User: How does a nanobody grip a surface that mixes exposed hydrophobic side chains with acidic and basic ones, mostly on β-strands? The target is a BIG2 domain-containing protein from Bacillaceae.

Target sequence: MLSEEYAMLEVGESKIIQAQLKSDWVENDAKFIWESKDQENLTITPMDDSSITIKAIKPGVTHIQVKEQLSGKTKEMKIRVVEK

Starting nanobody, numbered sequentially along the chain: QVQLQESGGGLVQPGGSLRLSCAASGSISRIFSMGWYRQTPGNQRELVATISSEGLTLYADSLKGRFTISRENAENTVYLQMNSLKPEDTAIYYCKYIIRERGGENKKYWGQGTQVTVSS

Co-folded model of the target and the binder:
């Protein structure tokens, strides 16, 4: 699902985060649900069906979560945001 | 209330180039991303390229730098420059916008599709 479990960003930095289905489904409409655990510190905007852009807002440690809708499987990624 | 206008497709010989464009109009509060997908008969629609409102780009791995996505900062228009075209690039190309309408949730809009045919 997620290939990385940890990322470090500077305040103001943006990064693309991609998810990938493990199983090979006939329908290509798999859904991922993304959540920032601290929206004031780290924002998420959609990029395409399986990716988002995250943007670091405030220093600290937070997480994002992705849920694959069909299976209900979830994965978390820790994000450390630093100044400069 | 949002409409997408695609243009730039057509017939081109192998090795040639085309530039696709897609303009969005209507009640748009915010654009999150703009992109291009393509589809051949009997296959699923696949990502070609997407660009974020901040200019971050994502390309399908298989394109190997032959295609470039860009956008017009002052307008709601996304472009796909396609160089060194090959017969396997023949497909219907769709633009896609992810936007927020006024007071609403994020919505996905698809263009009607433009045919690109690469043949001698």
């Amino acid at each position: 699902m997620l290939s990385e479990e940890y990322a470090m960003l500077e305040v103001g930095e943006s990064k693309i985060i991609q998810a990938q289905l493990k199983s090979d489904w006939v329908e290509n409409d798999a859904k991922f649900i993304w959540e920032s655990k601290d929206q004031e510190n780290l924002t998420i905007t959609p990029m395409d069906d399986s990716s988002i852009t995250i943007k670091a807002i405030k220093p600290g440690v937070t997480h994002i979560q992705v849920k694959e809708q069909l299976s209900g499987k979830t994965k978390e990624m820790k994000i450390r945001v630093v100044e400069k | 209330q949002v409409q997408l206008q695609e243009s730039g497709g057509g017939l081109v010989q192998p090795g040639g180039s085309l530039r696709l464009s897609c303009a969005a109009s209507g009640s748009i509060s915010r654009i999150f991303s703009m992109g291009w997908y393509r589809q051949t008969p009997g296959n699923q629609r696949e990502l070609v390229a997407t660009i974020s409102s901040e200019g971050l780009t994502l390309y399908a791995d298989s394109l190997k730098g032959r295609f470039t996505i860009s956008r017009e900062n002052a307008e709601n228009t996304v472009y796909l420059q396609m160089n060194s075209l090959k017969p396997e690039d023949t497909a219907i190309y769709y633009c896609k916008y992810i936007i927020r309408e006024r007071g609403g949730e994020n919505k996905k809009y698809w263009g009607q599709g433009t045919q690109v045919t690469v043949s001698s």

Advisor: It has to cover the greasy groups while leaving nearby charges with water or a partner. Every structure here is a computed model, and every binding outcome is a prediction drawn from those models.

User: The first round combines p.Phe32Asn in CDR1 with p.Lys96Arg in CDR3. Binder Phe32 rests on target Thr45 and Pro46, and Lys96 forms a salt bridge with target Asp49.

Advisor: The pair is expected to help and becomes the template, the design that further substitutions build on. Both new residues keep those partners, and binder Asn106 now meets Pro46. Neither substitution can take the credit from this round alone.

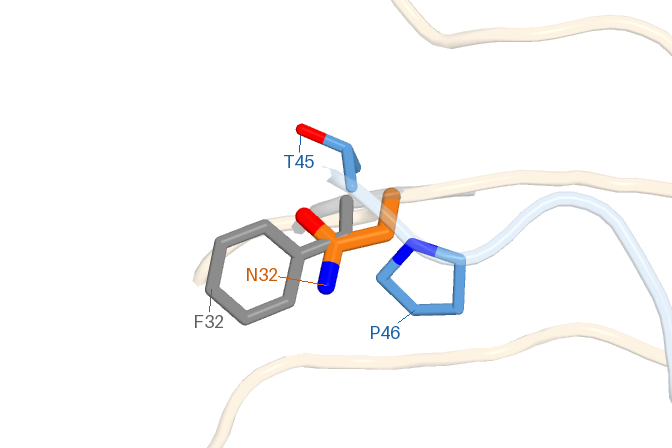
The p.Phe32Asn substitution, with the old side chain gray, the new one orange, and target Thr45 and Pro46 blue. Only one of the repeated predictions is pictured each time, with dashes for its possible hydrogen bonds; the description keeps to bonds found in a majority of the models.

User: What about p.Ser33Tyr with p.Ile51Val? Ser33 lies against target Met47 and hydrogen-bonds to its backbone, while Ile51 only grazes it.

Advisor: They are expected to hurt badly, and no reliable binding pose emerges. Tyrosine may be too bulky here, though the valine could contribute.

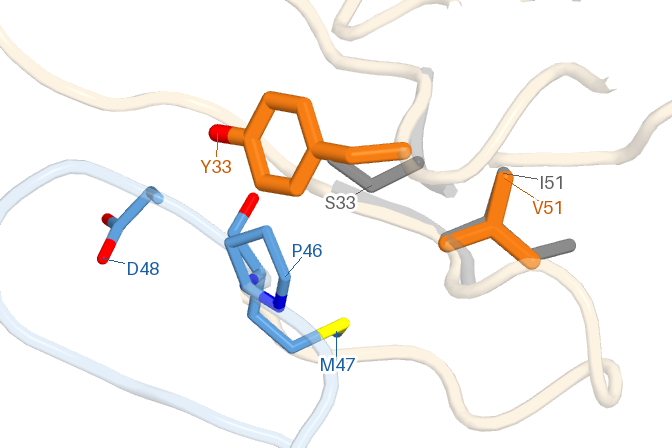
The p.Ser33Tyr and p.Ile51Val variant overlaid on the earlier pose, near target Met47.

User: In CDR2, Thr57 brushes target Ile16 and Leu58 contacts target Gln18. How do p.Thr57Ile and p.Leu58Tyr fare?

Advisor: This combination is expected to hurt greatly. The complex cannot be modelled with confidence, so the contacts offer no explanation.

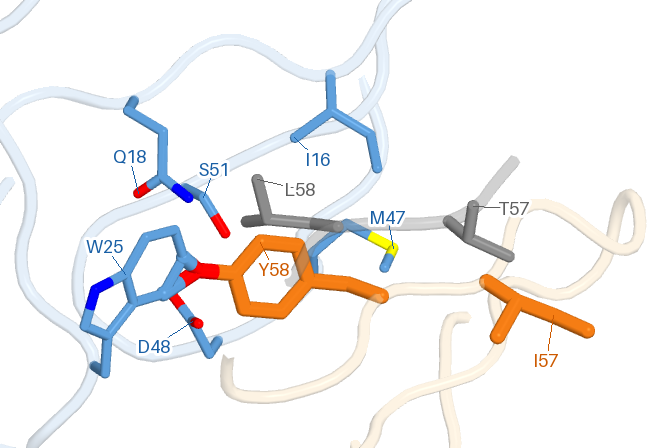
Substitutions p.Thr57Ile and p.Leu58Tyr near target Ile16, Gln18 and Met47.

User: Binder Leu56 spans target Ser14, Lys15 and Ile16. What does p.Leu56Pro do?

Advisor: It is expected to hurt severely, leaving the nanobody's placement uncertain. Proline has less reach than leucine and restricts the backbone, so it may both uncover the strand and distort CDR2.

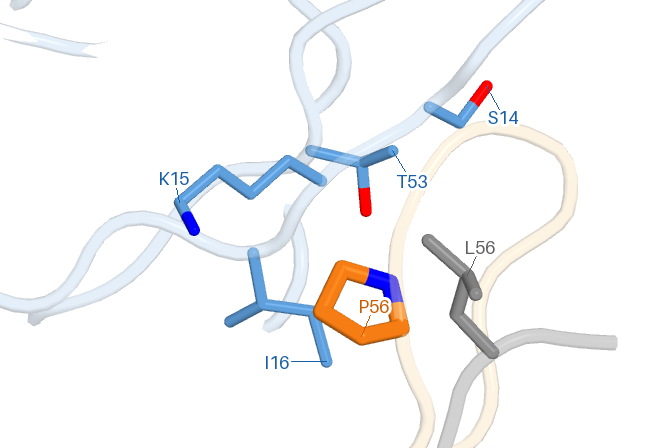
The p.Leu56Pro variant overlaid on the earlier pose, beside target Ser14, Lys15 and Ile16.

User: And p.Ser52Val with p.Arg96Tyr? Ser52 touches target Met47, and Arg96 pairs with target Asp49.

Advisor: Together they are expected to hurt a great deal, with no dependable pose. Tyrosine cannot form the salt bridge, a plausible cause, but valine's share is unknown.

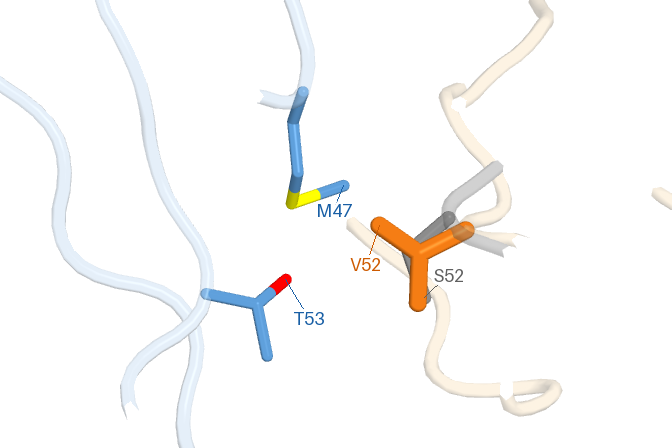
Substitution p.Ser52Val beside target Met47 and Thr53.

User: Suppose that same serine on target Met47 changes alone, through p.Ser52Asn.

Advisor: That is expected to help, and Asn52 joins the template. It stays on Met47 and adds a hydrogen bond to target Thr53, probably because the amide reaches farther than a hydroxyl. This seems to outweigh the packing that binder Glu54 and Leu56 lose against target Lys55 and Lys15, respectively.

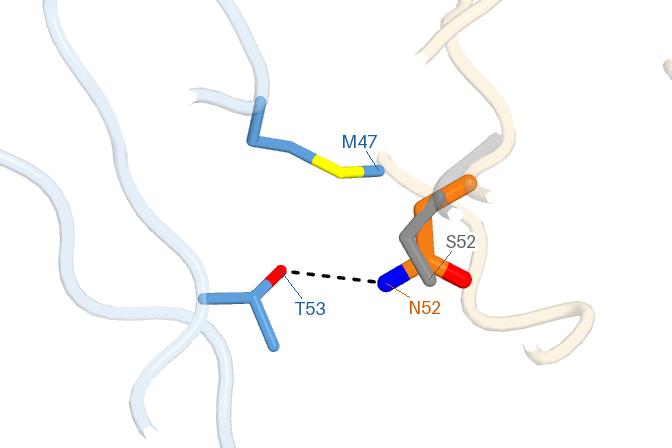
Substitution p.Ser52Asn beside target Met47 and Thr53.

User: Next come p.Ser33Gly and p.Glu54Arg. Ser33 sits on target Met47, while Glu54 hydrogen-bonds to target Ser14 and pairs with target Lys55.

Advisor: These are expected to hurt sharply, and the model finds no convincing arrangement. Arginine would face a like charge in Lys55, and glycine may loosen CDR1. Either could be responsible.

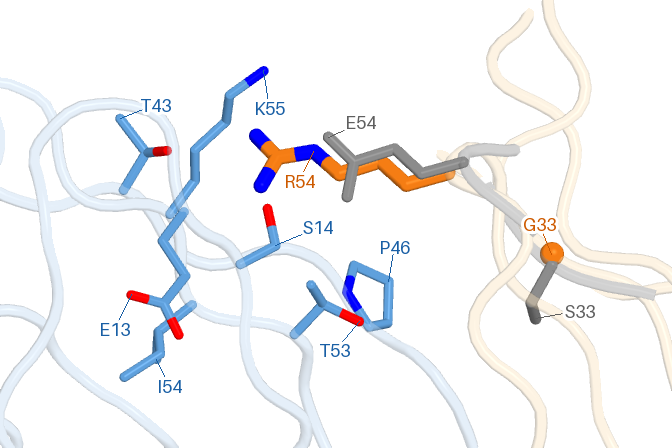
The p.Ser33Gly and p.Glu54Arg variant overlaid on the earlier pose, near target Ser14, Pro46 and Lys55.

User: The template's Arg96 now bridges to target Asp48 as well as Asp49. What follows from p.Arg96Ile?

Advisor: Even alone, it is expected to hurt greatly. Ile96 makes no lasting target contact, although binder Leu58 picks up target Ile16. A short hydrocarbon presumably leaves the aspartates short of a positive partner.

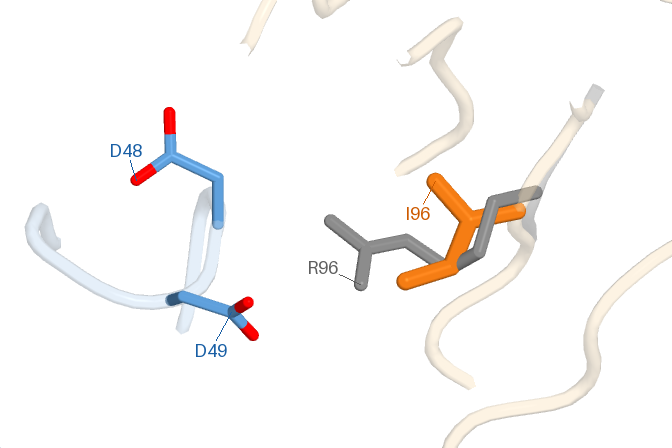
Substitution p.Arg96Ile opposite target Asp48 and Asp49.

User: How about p.Leu56Met, where leucine covers target Ser14 and Ile16?

Advisor: Methionine is expected to hurt. It keeps those neighbours and reaches target Thr53, while binder Asn52 and Glu54 meet target Thr45. However, Glu54 loses its hydrogen bond to Ser14, and binder Leu58 and Ile98 leave target Gln18 and Pro46. The longer chain may shift the whole interface.

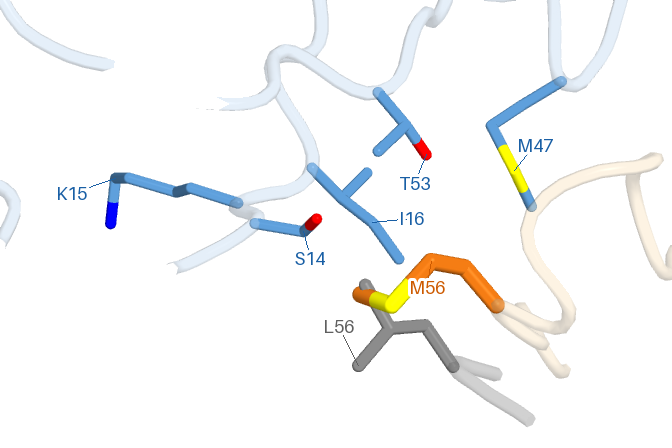
Substitution p.Leu56Met among target Ser14, Ile16 and Thr53.

User: With p.Arg96Lys, the residue facing target Asp48 and Asp49 reverts to lysine. Does that matter?

Advisor: Yes, the reversal is expected to hurt. Lysine retains only the Asp49 bridge, suggesting that arginine's broad guanidinium group spans the adjacent carboxylates better.

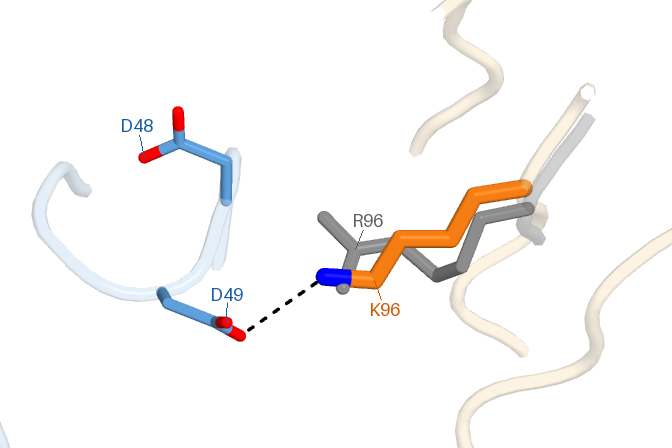
Substitution p.Arg96Lys opposite target Asp48 and Asp49.

User: Consider p.Ser33Asn with p.Glu54Tyr, replacing the serine on target Met47 and the glutamate that meets target Ser14 and Lys55.

Advisor: The pair is expected to hurt badly and yields no trustworthy complex. Losing the charge opposite Lys55 may explain it, but Asn33 could also fit poorly.

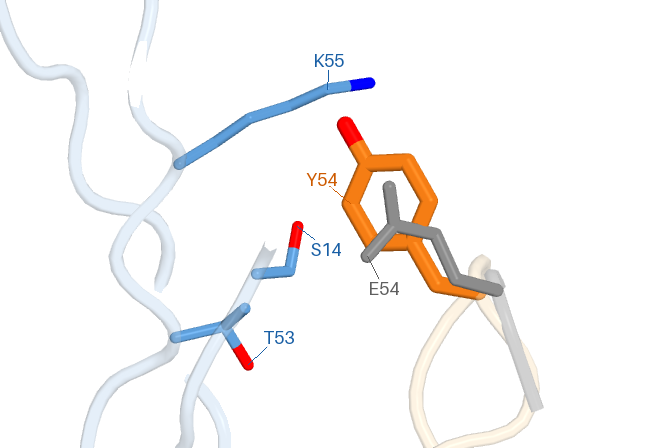
Substitution p.Glu54Tyr overlaid on the earlier pose, near target Ser14, Thr53 and Lys55.

User: In CDR3, Asn106 leans on target Pro46. What happens with p.Asn106Leu?

Advisor: It is expected to hurt. Leucine still touches Pro46, and binder Asn32 gains a hydrogen bond to that proline's backbone. Yet binder Asn32 and Ile98 stop packing against Pro46, as does binder Ser33 against target Met47, so leucine may unsettle its neighbours.

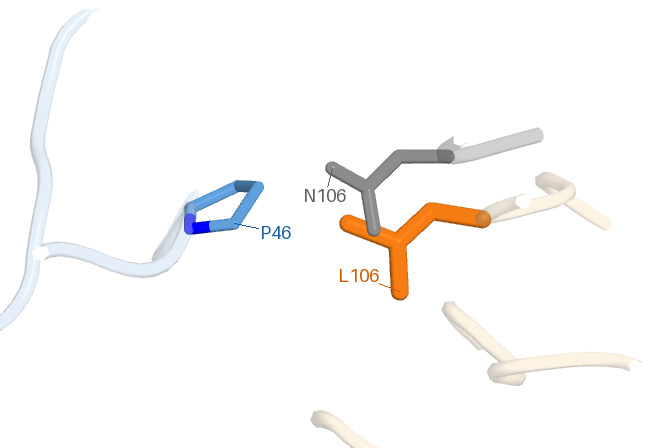
Substitution p.Asn106Leu beside target Pro46.

User: Take p.Asn52Phe with p.Glu54Ser. Asn52 engages target Met47 and Thr53, and Glu54 target Ser14 and Lys55.

Advisor: They are expected to hurt severely, with no well-defined pose. Phenylalanine cannot supply the hydrogen bond to Thr53, nor serine the salt bridge, and both losses may count.

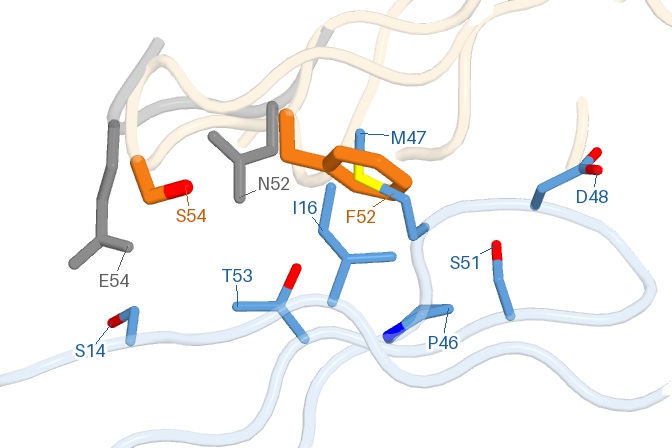
The p.Asn52Phe and p.Glu54Ser variant overlaid on the earlier pose, near target Ser14, Met47 and Thr53.

User: This round pairs p.Ser33Ala with p.Thr57Ala. Ser33 has its hydrogen bond to the backbone of target Met47, and Thr57 skims target Ile16 and Met47.

Advisor: The alanines are expected to help, and both enter the template. Ala33 lies against Met47 without the hydrogen bond, Ala57 grazes Ile16, and binder Leu58 gains contact with Ile16. Smaller side chains may allow closer seating, though their separate effects are unknown.

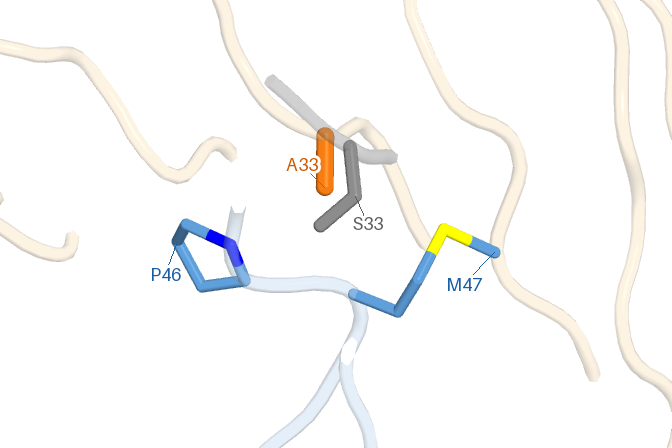
Substitution p.Ser33Ala beside target Pro46 and Met47.

User: What of p.Arg96Phe with p.Ile98Val? Arg96 bridges target Asp48 and Asp49, and Ile98 covers target Pro46.

Advisor: That combination is expected to hurt greatly, and the binding geometry becomes unclear. The lost charge is the likelier cause, given p.Arg96Ile, but valine may also cover less of Pro46.

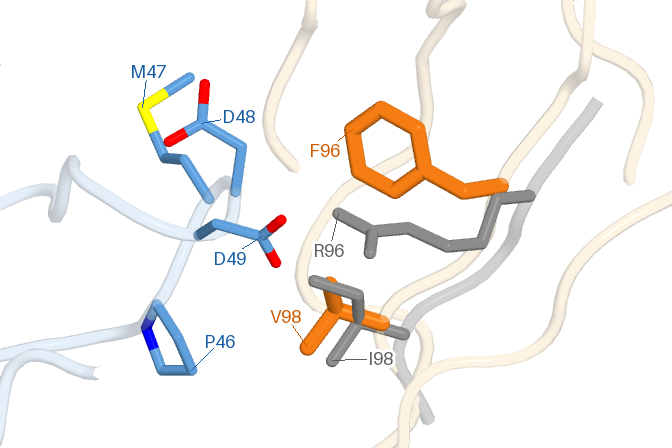
Substitutions p.Arg96Phe and p.Ile98Val near target Pro46, Asp48 and Asp49.

User: And p.Asn52Asp with p.Arg96Asn, changing the partner of target Met47 and Thr53 along with that of the aspartates?

Advisor: These are expected to hurt heavily, giving no credible pose. Both make the binder more negative, which probably suits the acidic patch poorly.

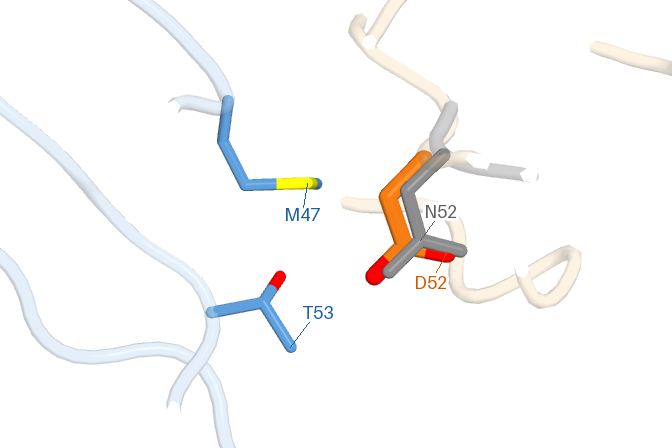
Substitution p.Asn52Asp overlaid on the earlier pose, beside target Met47 and Thr53.

User: How does p.Asn52Trp fare alone, where asparagine meets target Met47 and Thr53?

Advisor: Tryptophan is expected to hurt badly, and the nanobody cannot be placed reliably. Its ring is probably too large for a space that accepts serine or asparagine.

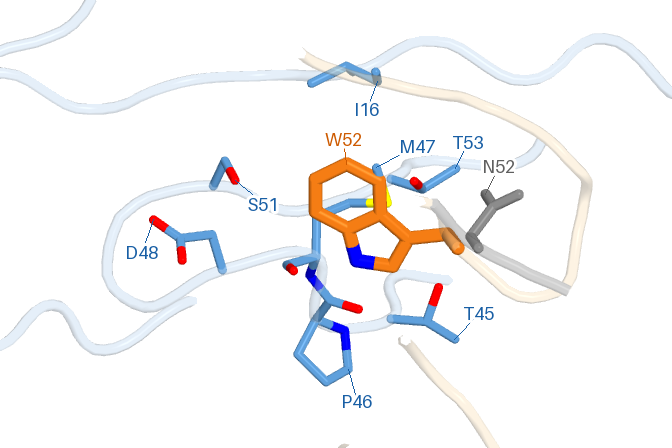
The p.Asn52Trp variant overlaid on the earlier pose, near target Ile16, Met47 and Thr53.

User: Then p.Asn52Ser with p.Ala57Pro? Asn52 touches target Met47 and bonds to target Thr53, while Ala57 hardly reaches target Ile16.

Advisor: The pair is expected to hurt, so the template stands. Ser52 keeps Met47 but loses the hydrogen bond, and Pro57 still only brushes Ile16. The missing bond fits the earlier preference for asparagine, although proline may contribute.

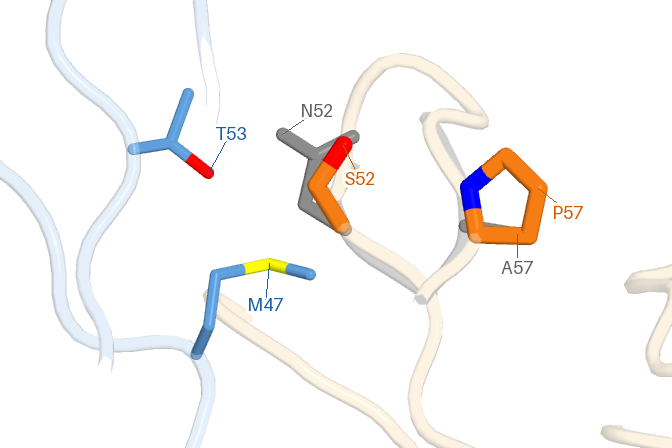
Substitutions p.Asn52Ser and p.Ala57Pro with target Met47 and Thr53.

User: Which design comes out best overall?

Advisor: The one carrying p.Phe32Asn, p.Ser33Ala, p.Ser52Asn, p.Thr57Ala and p.Lys96Arg. It is predicted to be far better than the start, with moderate confidence in its modelled interface.

Final sequence: QVQLQESGGGLVQPGGSLRLSCAASGSISRINAMGWYRQTPGNQRELVATINSEGLALYADSLKGRFTISRENAENTVYLQMNSLKPEDTAIYYCRYIIRERGGENKKYWGQGTQVTVSS

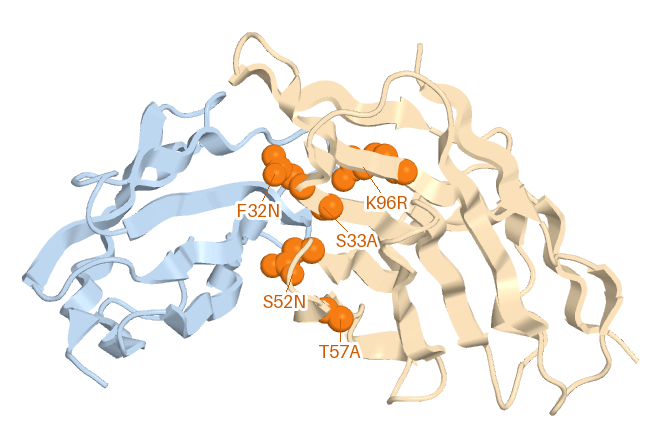
The final complex, with the target pale blue, the binder pale orange, and side chains that differ from the start as orange spheres.

User: So what does this target want from a binder?

Advisor: The predictions favor matched charges around a snug contact with target Pro46 and Met47. Binder position 96 does best as arginine, facing target Asp48 and Asp49, with binder Lys108 also meeting Asp49. Binder Glu54 complements target Lys55 and Ser14, although it is only ever replaced alongside another substitution.

Against Met47, the models prefer compact binder residues: alanine or serine at 33, and asparagine at 52 to reach target Thr53. Binder Asn32, Ile98 and Asn106 surround Pro46, while binder Leu56 and Leu58 lay hydrocarbon across the strand bearing target Ile16.

The predictions argue against removing the positive charge at 96, putting a large ring at 52, using proline or methionine at 56, or placing leucine at 106. Even beside an exposed hydrophobic group, a bigger or greasier side chain need not improve predicted binding.